# Editing a minibinder against an SRPBCC family protein

The surface this binder covers is rich in methionine, with flexible, greasy side chains spread over a strand, a loop and a helical segment, and lysines among them. It belongs to an SRPBCC family protein from Acidobacteriota, and the 71-residue minibinder meets it with two helices. All structures and binding outcomes here are computed predictions rather than measurements.

Target sequence: MTSIKTATASLPISAEALYTFLADLSKHRAFLEPAAMSFQGTADAHSYVIEVMGMKMPQELVAKTRTPGQLVSLVPGAKKMFDHELRFEIAAAGAGSTLRLVDEADIPMMMQMMGAEKLLQGQLDTALARIQELAANGGLA

Starting binder: MSEKEKKALKLAEALLEFLEKSGDYLREAGEEGSIEAAARFVEKKAGLSEPIFGVENAEEDVRRYIEELRS

Structure prediction before any mutation:
């Protein structure tokens, strides 16, 4: 089990607004594309394809825990390549908020040999940066 | 067993584990290209000059290769 974490970022929107955005999984397209291909989503689940060293990896994630203003977590659906839990950890910070992404993953040895941990770290860091940009620009609605 | 053969065996065993866990899922999802990519990665890293792992029967091909390395 590998724990992959971003830094904690400050956002200029309330924890409640951030939660409302993240709790609707269909809205995750805004920070997952274009790296995530073929995105499809509902409020409760989304799917997409990512590429690792030429290997196209389908992802299907469903909401596990949604605690207003604090947490959105996602786990694989019924069909999965490996177990993991992605957490969006939210906290209030005055009128704004903080956000950290954490992925706890049982990465297969084959994927580790192909460099999946470094790539997944980069994907989480990129997703956080995009959420920050959207929050600053009013794009999280 | 040589260091080259030890490396090849480790790679092949990792590929087999991946295929046993995910191969049917990837085929059902229409993502057989991912099986091919993993196979080509292992062949290249093991120092093979030509592909030896098919996509539809990758598991059998990998098992055969592992047996050859261990014999």
């Amino acid at each position: 089990m590998t724990s992959i974490k971003t830094a904690t970022a400050s956002l200029p929107i309330s924890a409640e607004a951030l939660y409302t955005f993240l709790a609707d999984l269909s809205k995750h397209r805004a920070f997952l594309e274009p790296a995530a291909m073929s995105f499809q989503g509902t409020a409760d689940a989304h799917s997409y394809v990512i590429e690792v060293m030429g290997m196209k990896m389908p992802q299907e994630l469903v909401a596990k825990t949604r605690t207003p203003g604090q947490l959105v977590s996602l786990v694989p659906g019924a069909k999965k390549m490996f177990d993991h839990e992605l957490r969006f950890e939210i906290a209030a910070a005055g009128a704004g908020s903080t956000l950290r992404l954490v992925d706890e993953a049982d990465i297969p040895m084959m994927m580790q040999m192909m460099g999946a941990e470094k790539l997944l770290q980069g994907q989480l860091d990129t997703a956080l940066a995009r959420i920050q940009e959207l929050a600053a620009n009013g794009g999280l609605a | 067993m040589s260091e080259k053969e030890k490396k090849a065996l480790k790679l092949a065993e990792a590929l087999l584990e991946f295929l046993e866990k995910s191969g049917d899922y990837l085929r059902e999802a229409g993502e057989e290209g991912s099986i091919e990519a993993a196979a080509r990665f292992v062949e290249k890293k093991a120092g093979l000059s030509e592909p030896i792992f098919g996509v539809e029967n990758a598991e059998e091909d990998v098992r055969r290769y592992i047996e050859e390395l261990r014999s």

Every edit is to the binder and is compared with the current lead, initially the starting design.

## Trial 1: Tyr25Leu

Tyr25, in the binder's first helix, rests against target Pro58, Lys79 and Met81. After Tyr25Leu, the binder is predicted to bind far more loosely, and the edit is dropped. No reliable bound arrangement emerges, which suggests that the starting interface depends on the ring's broad surface.

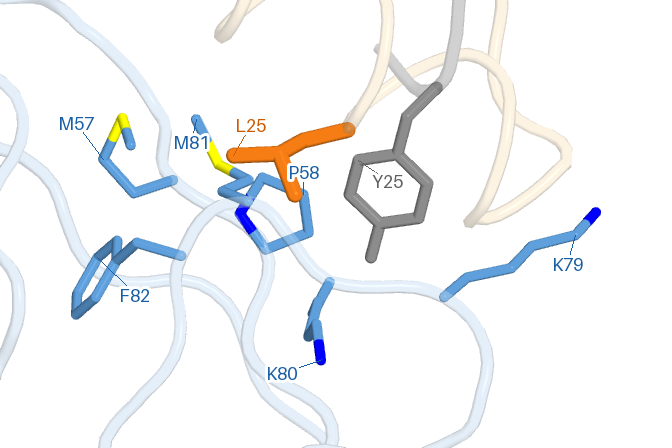
Tyr25Leu overlaid on the earlier pose near target Pro58, Lys79 and Met81, with the old side chain gray, the new one orange and target residues blue. The close-ups each come from a single predicted structure, whose polar contacts are dashed; a bond that most other predictions lack is treated as absent in the text.

## Trial 2: Glu31Leu and Ser34Met

In the second helix, Glu31 touches target Pro58, while Ser34 touches target Met55 and hydrogen-bonds to the backbone of Lys56. With both edits in place, predicted binding is stronger, and this becomes the current lead.

Leu31 lies against target Met55 and Met57, and Met34 reaches those two plus Met81. Nonpolar side chains plausibly suit this methionine patch well enough to offset the lost hydrogen bond, though neither edit can be credited alone.

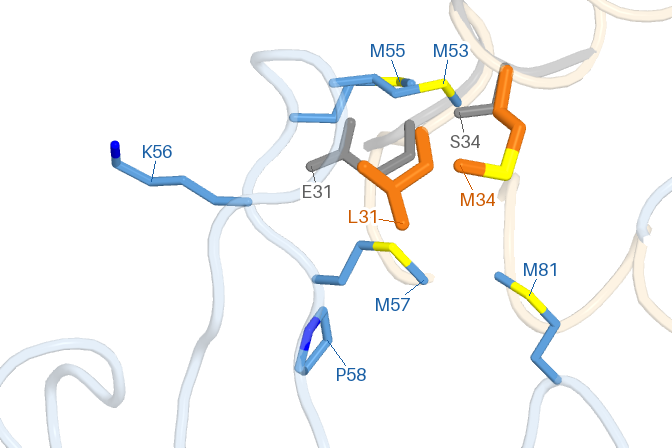
Glu31Leu and Ser34Met near target Met55, Met57 and Met81, with the old binder overlaid on the new pose.

## Trial 3: Gly33Met and Met34Lys

Gly33 only grazes target Met55, while binder Met34 contacts target Met55, Met57 and Met81. With both edits installed, the binder is expected to prove equivalent, so the lead stands. Met33 finds no stable partner, and Lys34 keeps only target Met55, perhaps through its hydrocarbon stem.

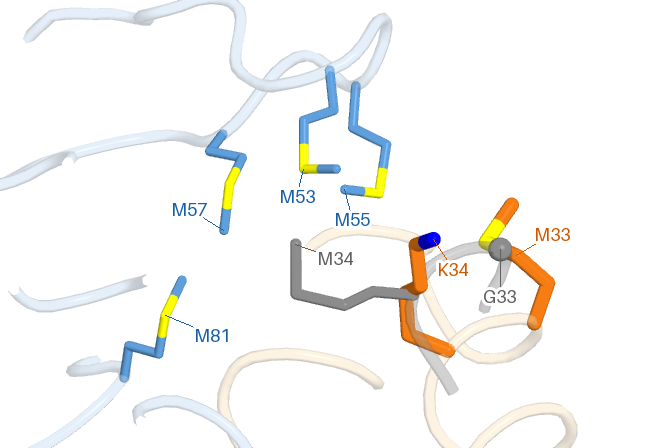
Gly33Met and Met34Lys beside target Met53, Met55, Met57 and Met81.

## Trial 4: Ala29Glu

Ala29, in the first helix, sits against target Pro58. After Ala29Glu, the binder is predicted to bind tighter, and the edit is carried forward. Glu29 forms a salt bridge with target Lys79. That charge pairing probably outweighs the loss of a hydrogen bond from binder Tyr25 to the target's Pro58 backbone.

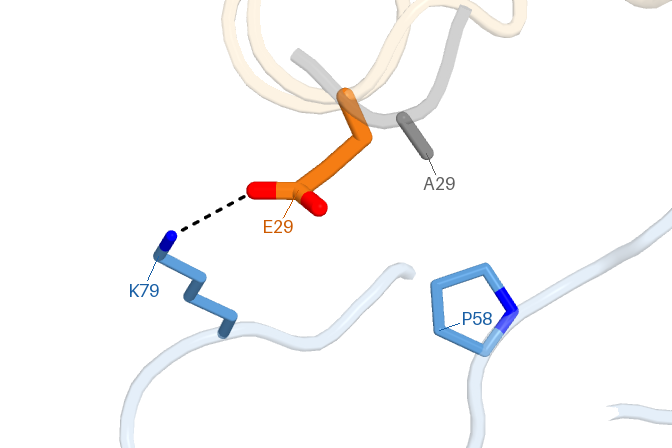
Ala29Glu with target Pro58 and Lys79.

## Trial 5: Leu15Ile

Leu15, in the first helix, brushes target Met110. With Leu15Ile in place, predicted binding is far weaker than for the current lead, which is retained. Ile15 touches Met110 just as lightly, so the contacts offer no explanation. Branching next to the backbone may disturb the binder's own helix packing.

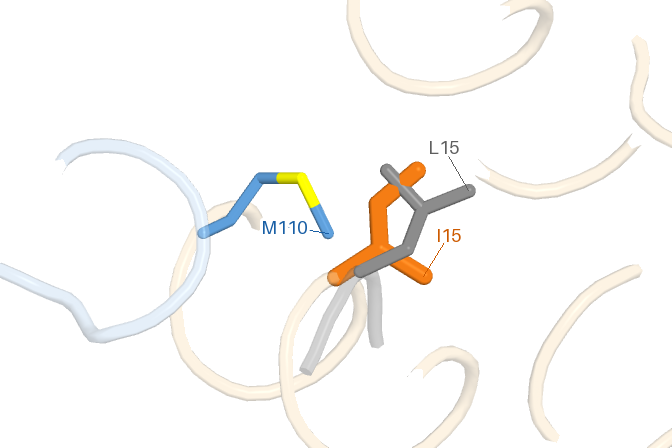
Leu15Ile beside target Met110.

## Trial 6: Met34Leu and Phe41Trp

In the current lead, binder Met34 contacts target Met53, Met55 and Met57, and Phe41, further along the second helix, meets target Met110, Met113 and Met114. With both edits installed, the binder is expected to be inferior, and neither is kept.

Leu34 touches target Met55 and Met81, while Trp41 keeps the phenylalanine's partners. Either leucine's shorter reach or tryptophan's bulk could be responsible.

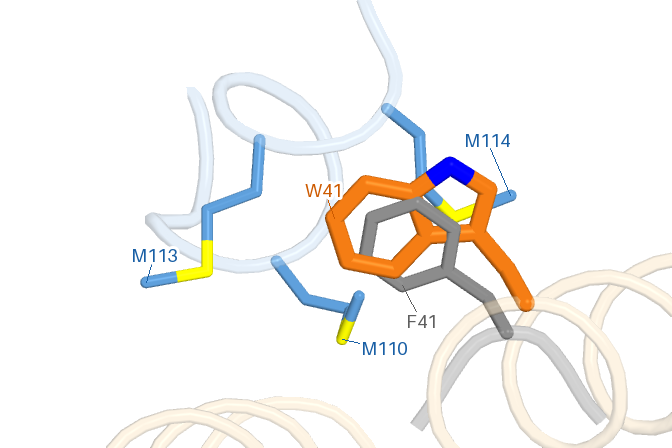
Phe41Trp against target Met110, Met113 and Met114.

## Trial 7: Tyr25Leu

Tyr25 now lies along target Lys79, Lys80 and Met81. After Tyr25Leu, the binder is predicted to bind as before, and the lead keeps its tyrosine.

Leu25 retains only target Lys79, while binder Phe18 and Leu26 pick up target Met81. The contrast with trial 1 suggests that the edits adopted since then make the interface less dependent on this ring.

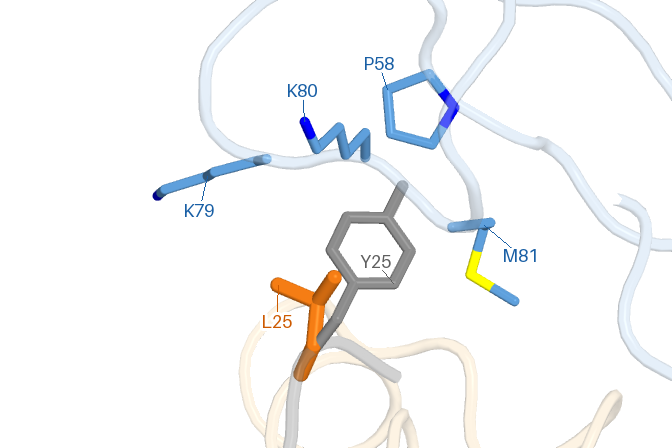
Tyr25Leu near target Lys79, Lys80 and Met81.

## Trial 8: Leu31Ile

Leu31 rests on target Met57. With Leu31Ile in place, predicted binding is about the same, and the lead is unchanged. Ile31 makes the same contact, so this spot seems to accept either shape of aliphatic side chain.

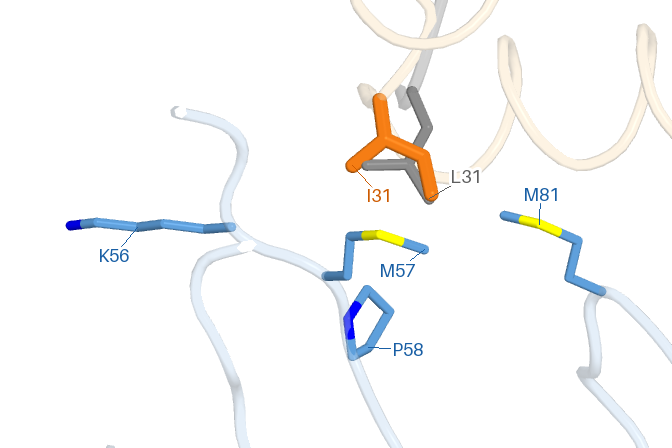
Leu31Ile beside target Met57 and Pro58.

## Trial 9: Phe41Met

Phe41 sits against target Met110, Met113 and Met114. With Phe41Met installed, the binder is expected to be inferior, so phenylalanine stays. Met41 reaches the same residues, but binder Ala14 loses touch with target Met110 and Met113. A rigid ring may support these mobile methionines better than another flexible chain does.

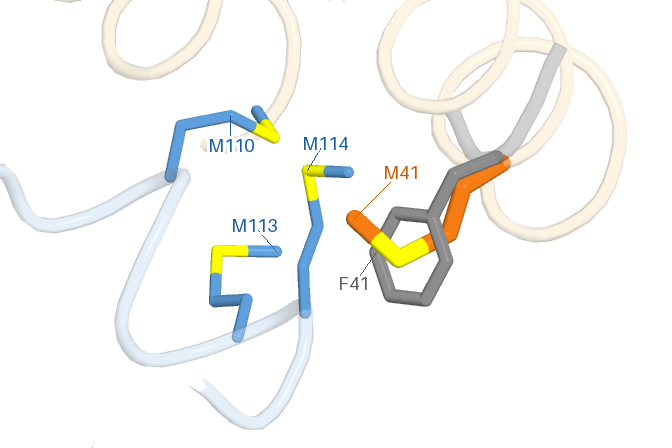
Phe41Met against target Met110, Met113 and Met114.

## Trial 10: Leu11Ala

Leu11, early in the first helix, skims target Met110 and Met113. After Leu11Ala, the binder is predicted to bind much as before, and the edit is not adopted. Ala11 is equally marginal, suggesting that this position contributes little.

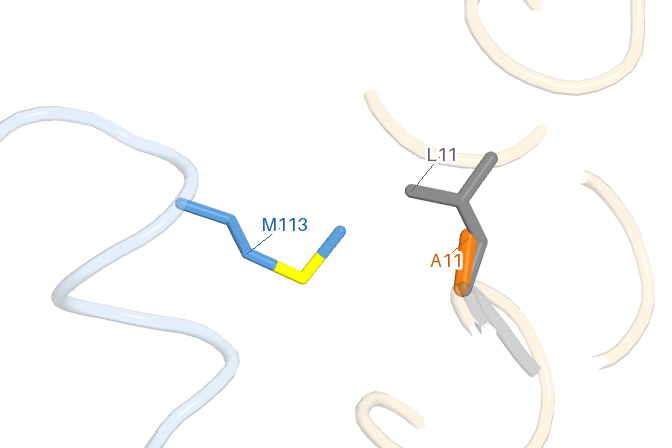
Leu11Ala near target Met113.

## Trial 11: Tyr25Phe and Met34Ser

Tyr25 contacts target Lys79, Lys80 and Met81, and binder Met34 covers target Met53, Met55 and Met57. With both edits in place, predicted binding is weaker, and the lead holds.

Phe25 meets target Pro58, Lys79 and Met81. Ser34 regains the hydrogen bond to the target's Lys56 backbone but touches only Met55 among the methionines. Since the lead tolerates leucine at 25, lost packing at 34 is the likelier cause, though the edits are not separated.

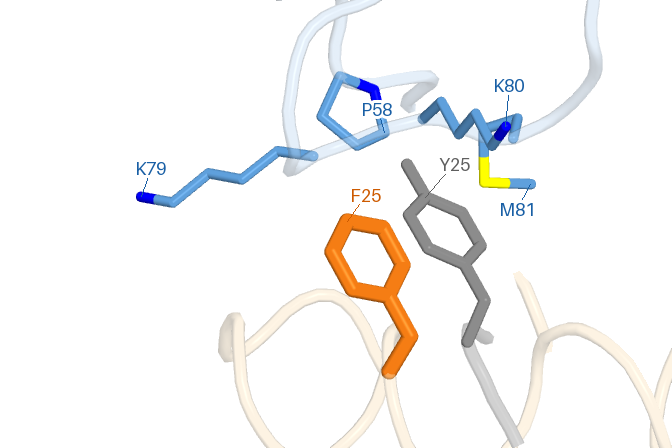
Tyr25Phe near target Pro58, Lys79, Lys80 and Met81.

## Trial 12: Phe41Pro

Phe41 is the second helix's contact with target Met110, Met113 and Met114. With Phe41Pro installed, the binder is expected to be far inferior, and the edit is discarded. Pro41 has no lasting contact with the target. Proline removes the aromatic ring and, lacking a backbone NH, probably distorts the helix too.

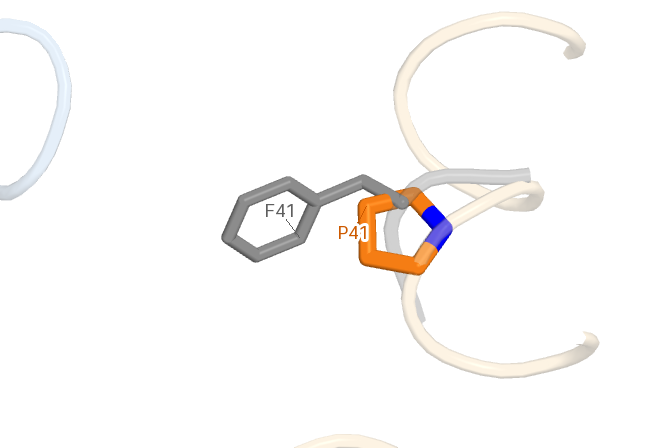
Phe41Pro with the old binder overlaid on the new pose and no target residue close enough to draw.

## Trial 13: Leu26Met and Leu31Pro

Leu26, in the first helix, lightly touches target Met81, and Leu31 contacts target Met57. After these edits, the binder is predicted to bind more loosely, so both leucines remain.

Met26 settles against target Met81 and Pro31 against target Met55 and Met57, but binder Tyr25 loses target Lys79. Proline may alter the start of the second helix, although Met26 could also be the cause.

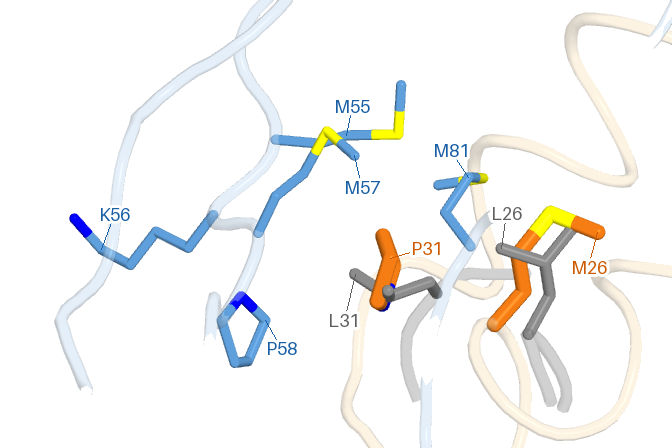
Leu26Met and Leu31Pro near target Met55, Met57 and Met81.

## Trial 14: Phe18Thr

Phe18, in the first helix, nestles against target Pro108, Met110 and Met111. With Phe18Thr in place, predicted binding is far weaker, and the lead is unchanged.

Thr18 keeps those neighbours and adds a hydrogen bond to the target's Met110 backbone. That bond apparently cannot replace the nonpolar surface a ring buries.

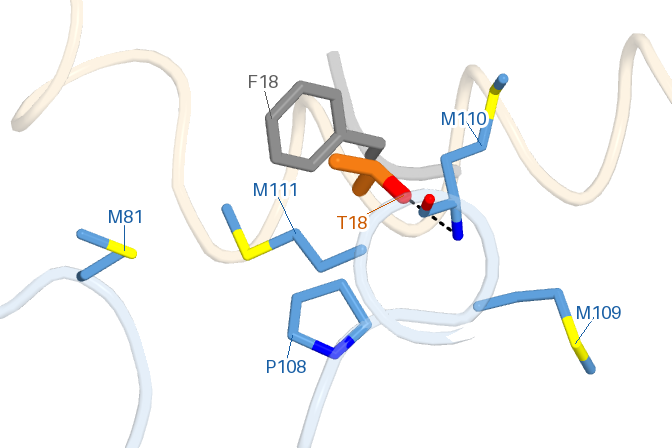
Phe18Thr beside target Pro108, Met110 and Met111.

## Trial 15: Ser22Gln

Ser22, one turn beyond Phe18, hydrogen-bonds to the backbone of target Met81. With Ser22Gln installed, the binder is expected to be superior and becomes the current lead.

Gln22 preserves that bond and also leans on target Met81 and Pro108. The longer side chain probably helps by filling space between these loop residues while still offering a polar tip.

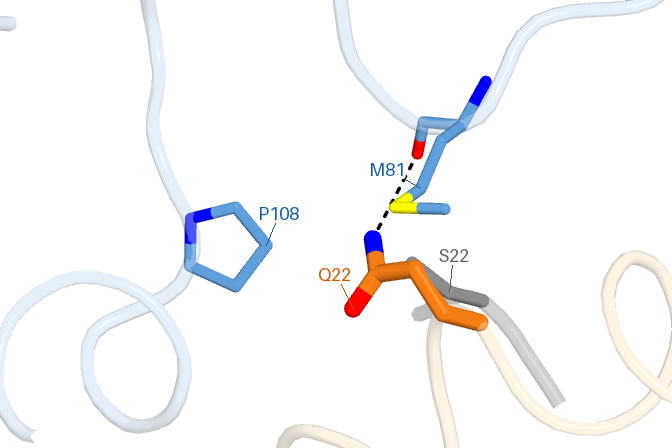
Ser22Gln with target Met81 and Pro108.

## Trial 16: Leu11Met

Leu11 lies at the fringe of target Met110 and Met113. After Leu11Met, the binder is predicted to bind as before, so leucine stays. Met11 does reach target Met113, but contact at this edge seems to add little.

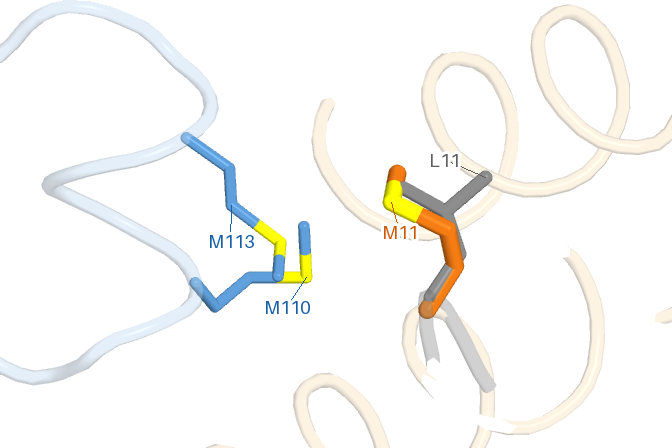
Leu11Met near target Met110 and Met113.

## What this target wants

The best design overall comes from trial 15 and carries Ser22Gln, Ala29Glu, Glu31Leu and Ser34Met. Its modelled interface is confident, and its predicted binding is far better than the starting design's.

Final binder: MSEKEKKALKLAEALLEFLEKQGDYLREEGLEGMIEAAARFVEKKAGLSEPIFGVENAEEDVRRYIEELRS

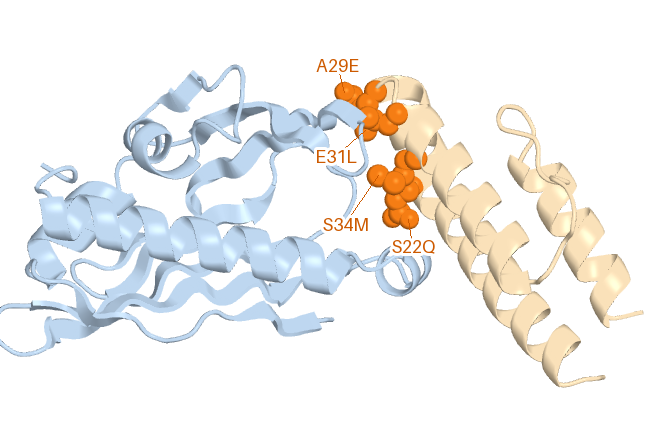
The final complex, with the target pale blue, the binder pale orange and side chains that differ from the start as orange spheres.

The predictions favor phenylalanines at binder positions 18 and 41, against the target's Pro108 to Met114 stretch, with leucine kept at 15. Over target Met53, Met55 and Met57, they favor leucine or isoleucine at 31 and a long side chain such as methionine at 34, though 34 is never varied alone. Polar groups do best with a defined partner: Gln22 at the target's Met81 backbone and Glu29 at target Lys79. Binder Tyr25 covers target Lys79 to Met81 and appears most important when the surrounding interface is weaker, while position 11 is permissive.

The predictions argue against threonine at 18, isoleucine at 15, and methionine or especially proline at 41. An added contact or hydrogen bond alone does not ensure better predicted binding.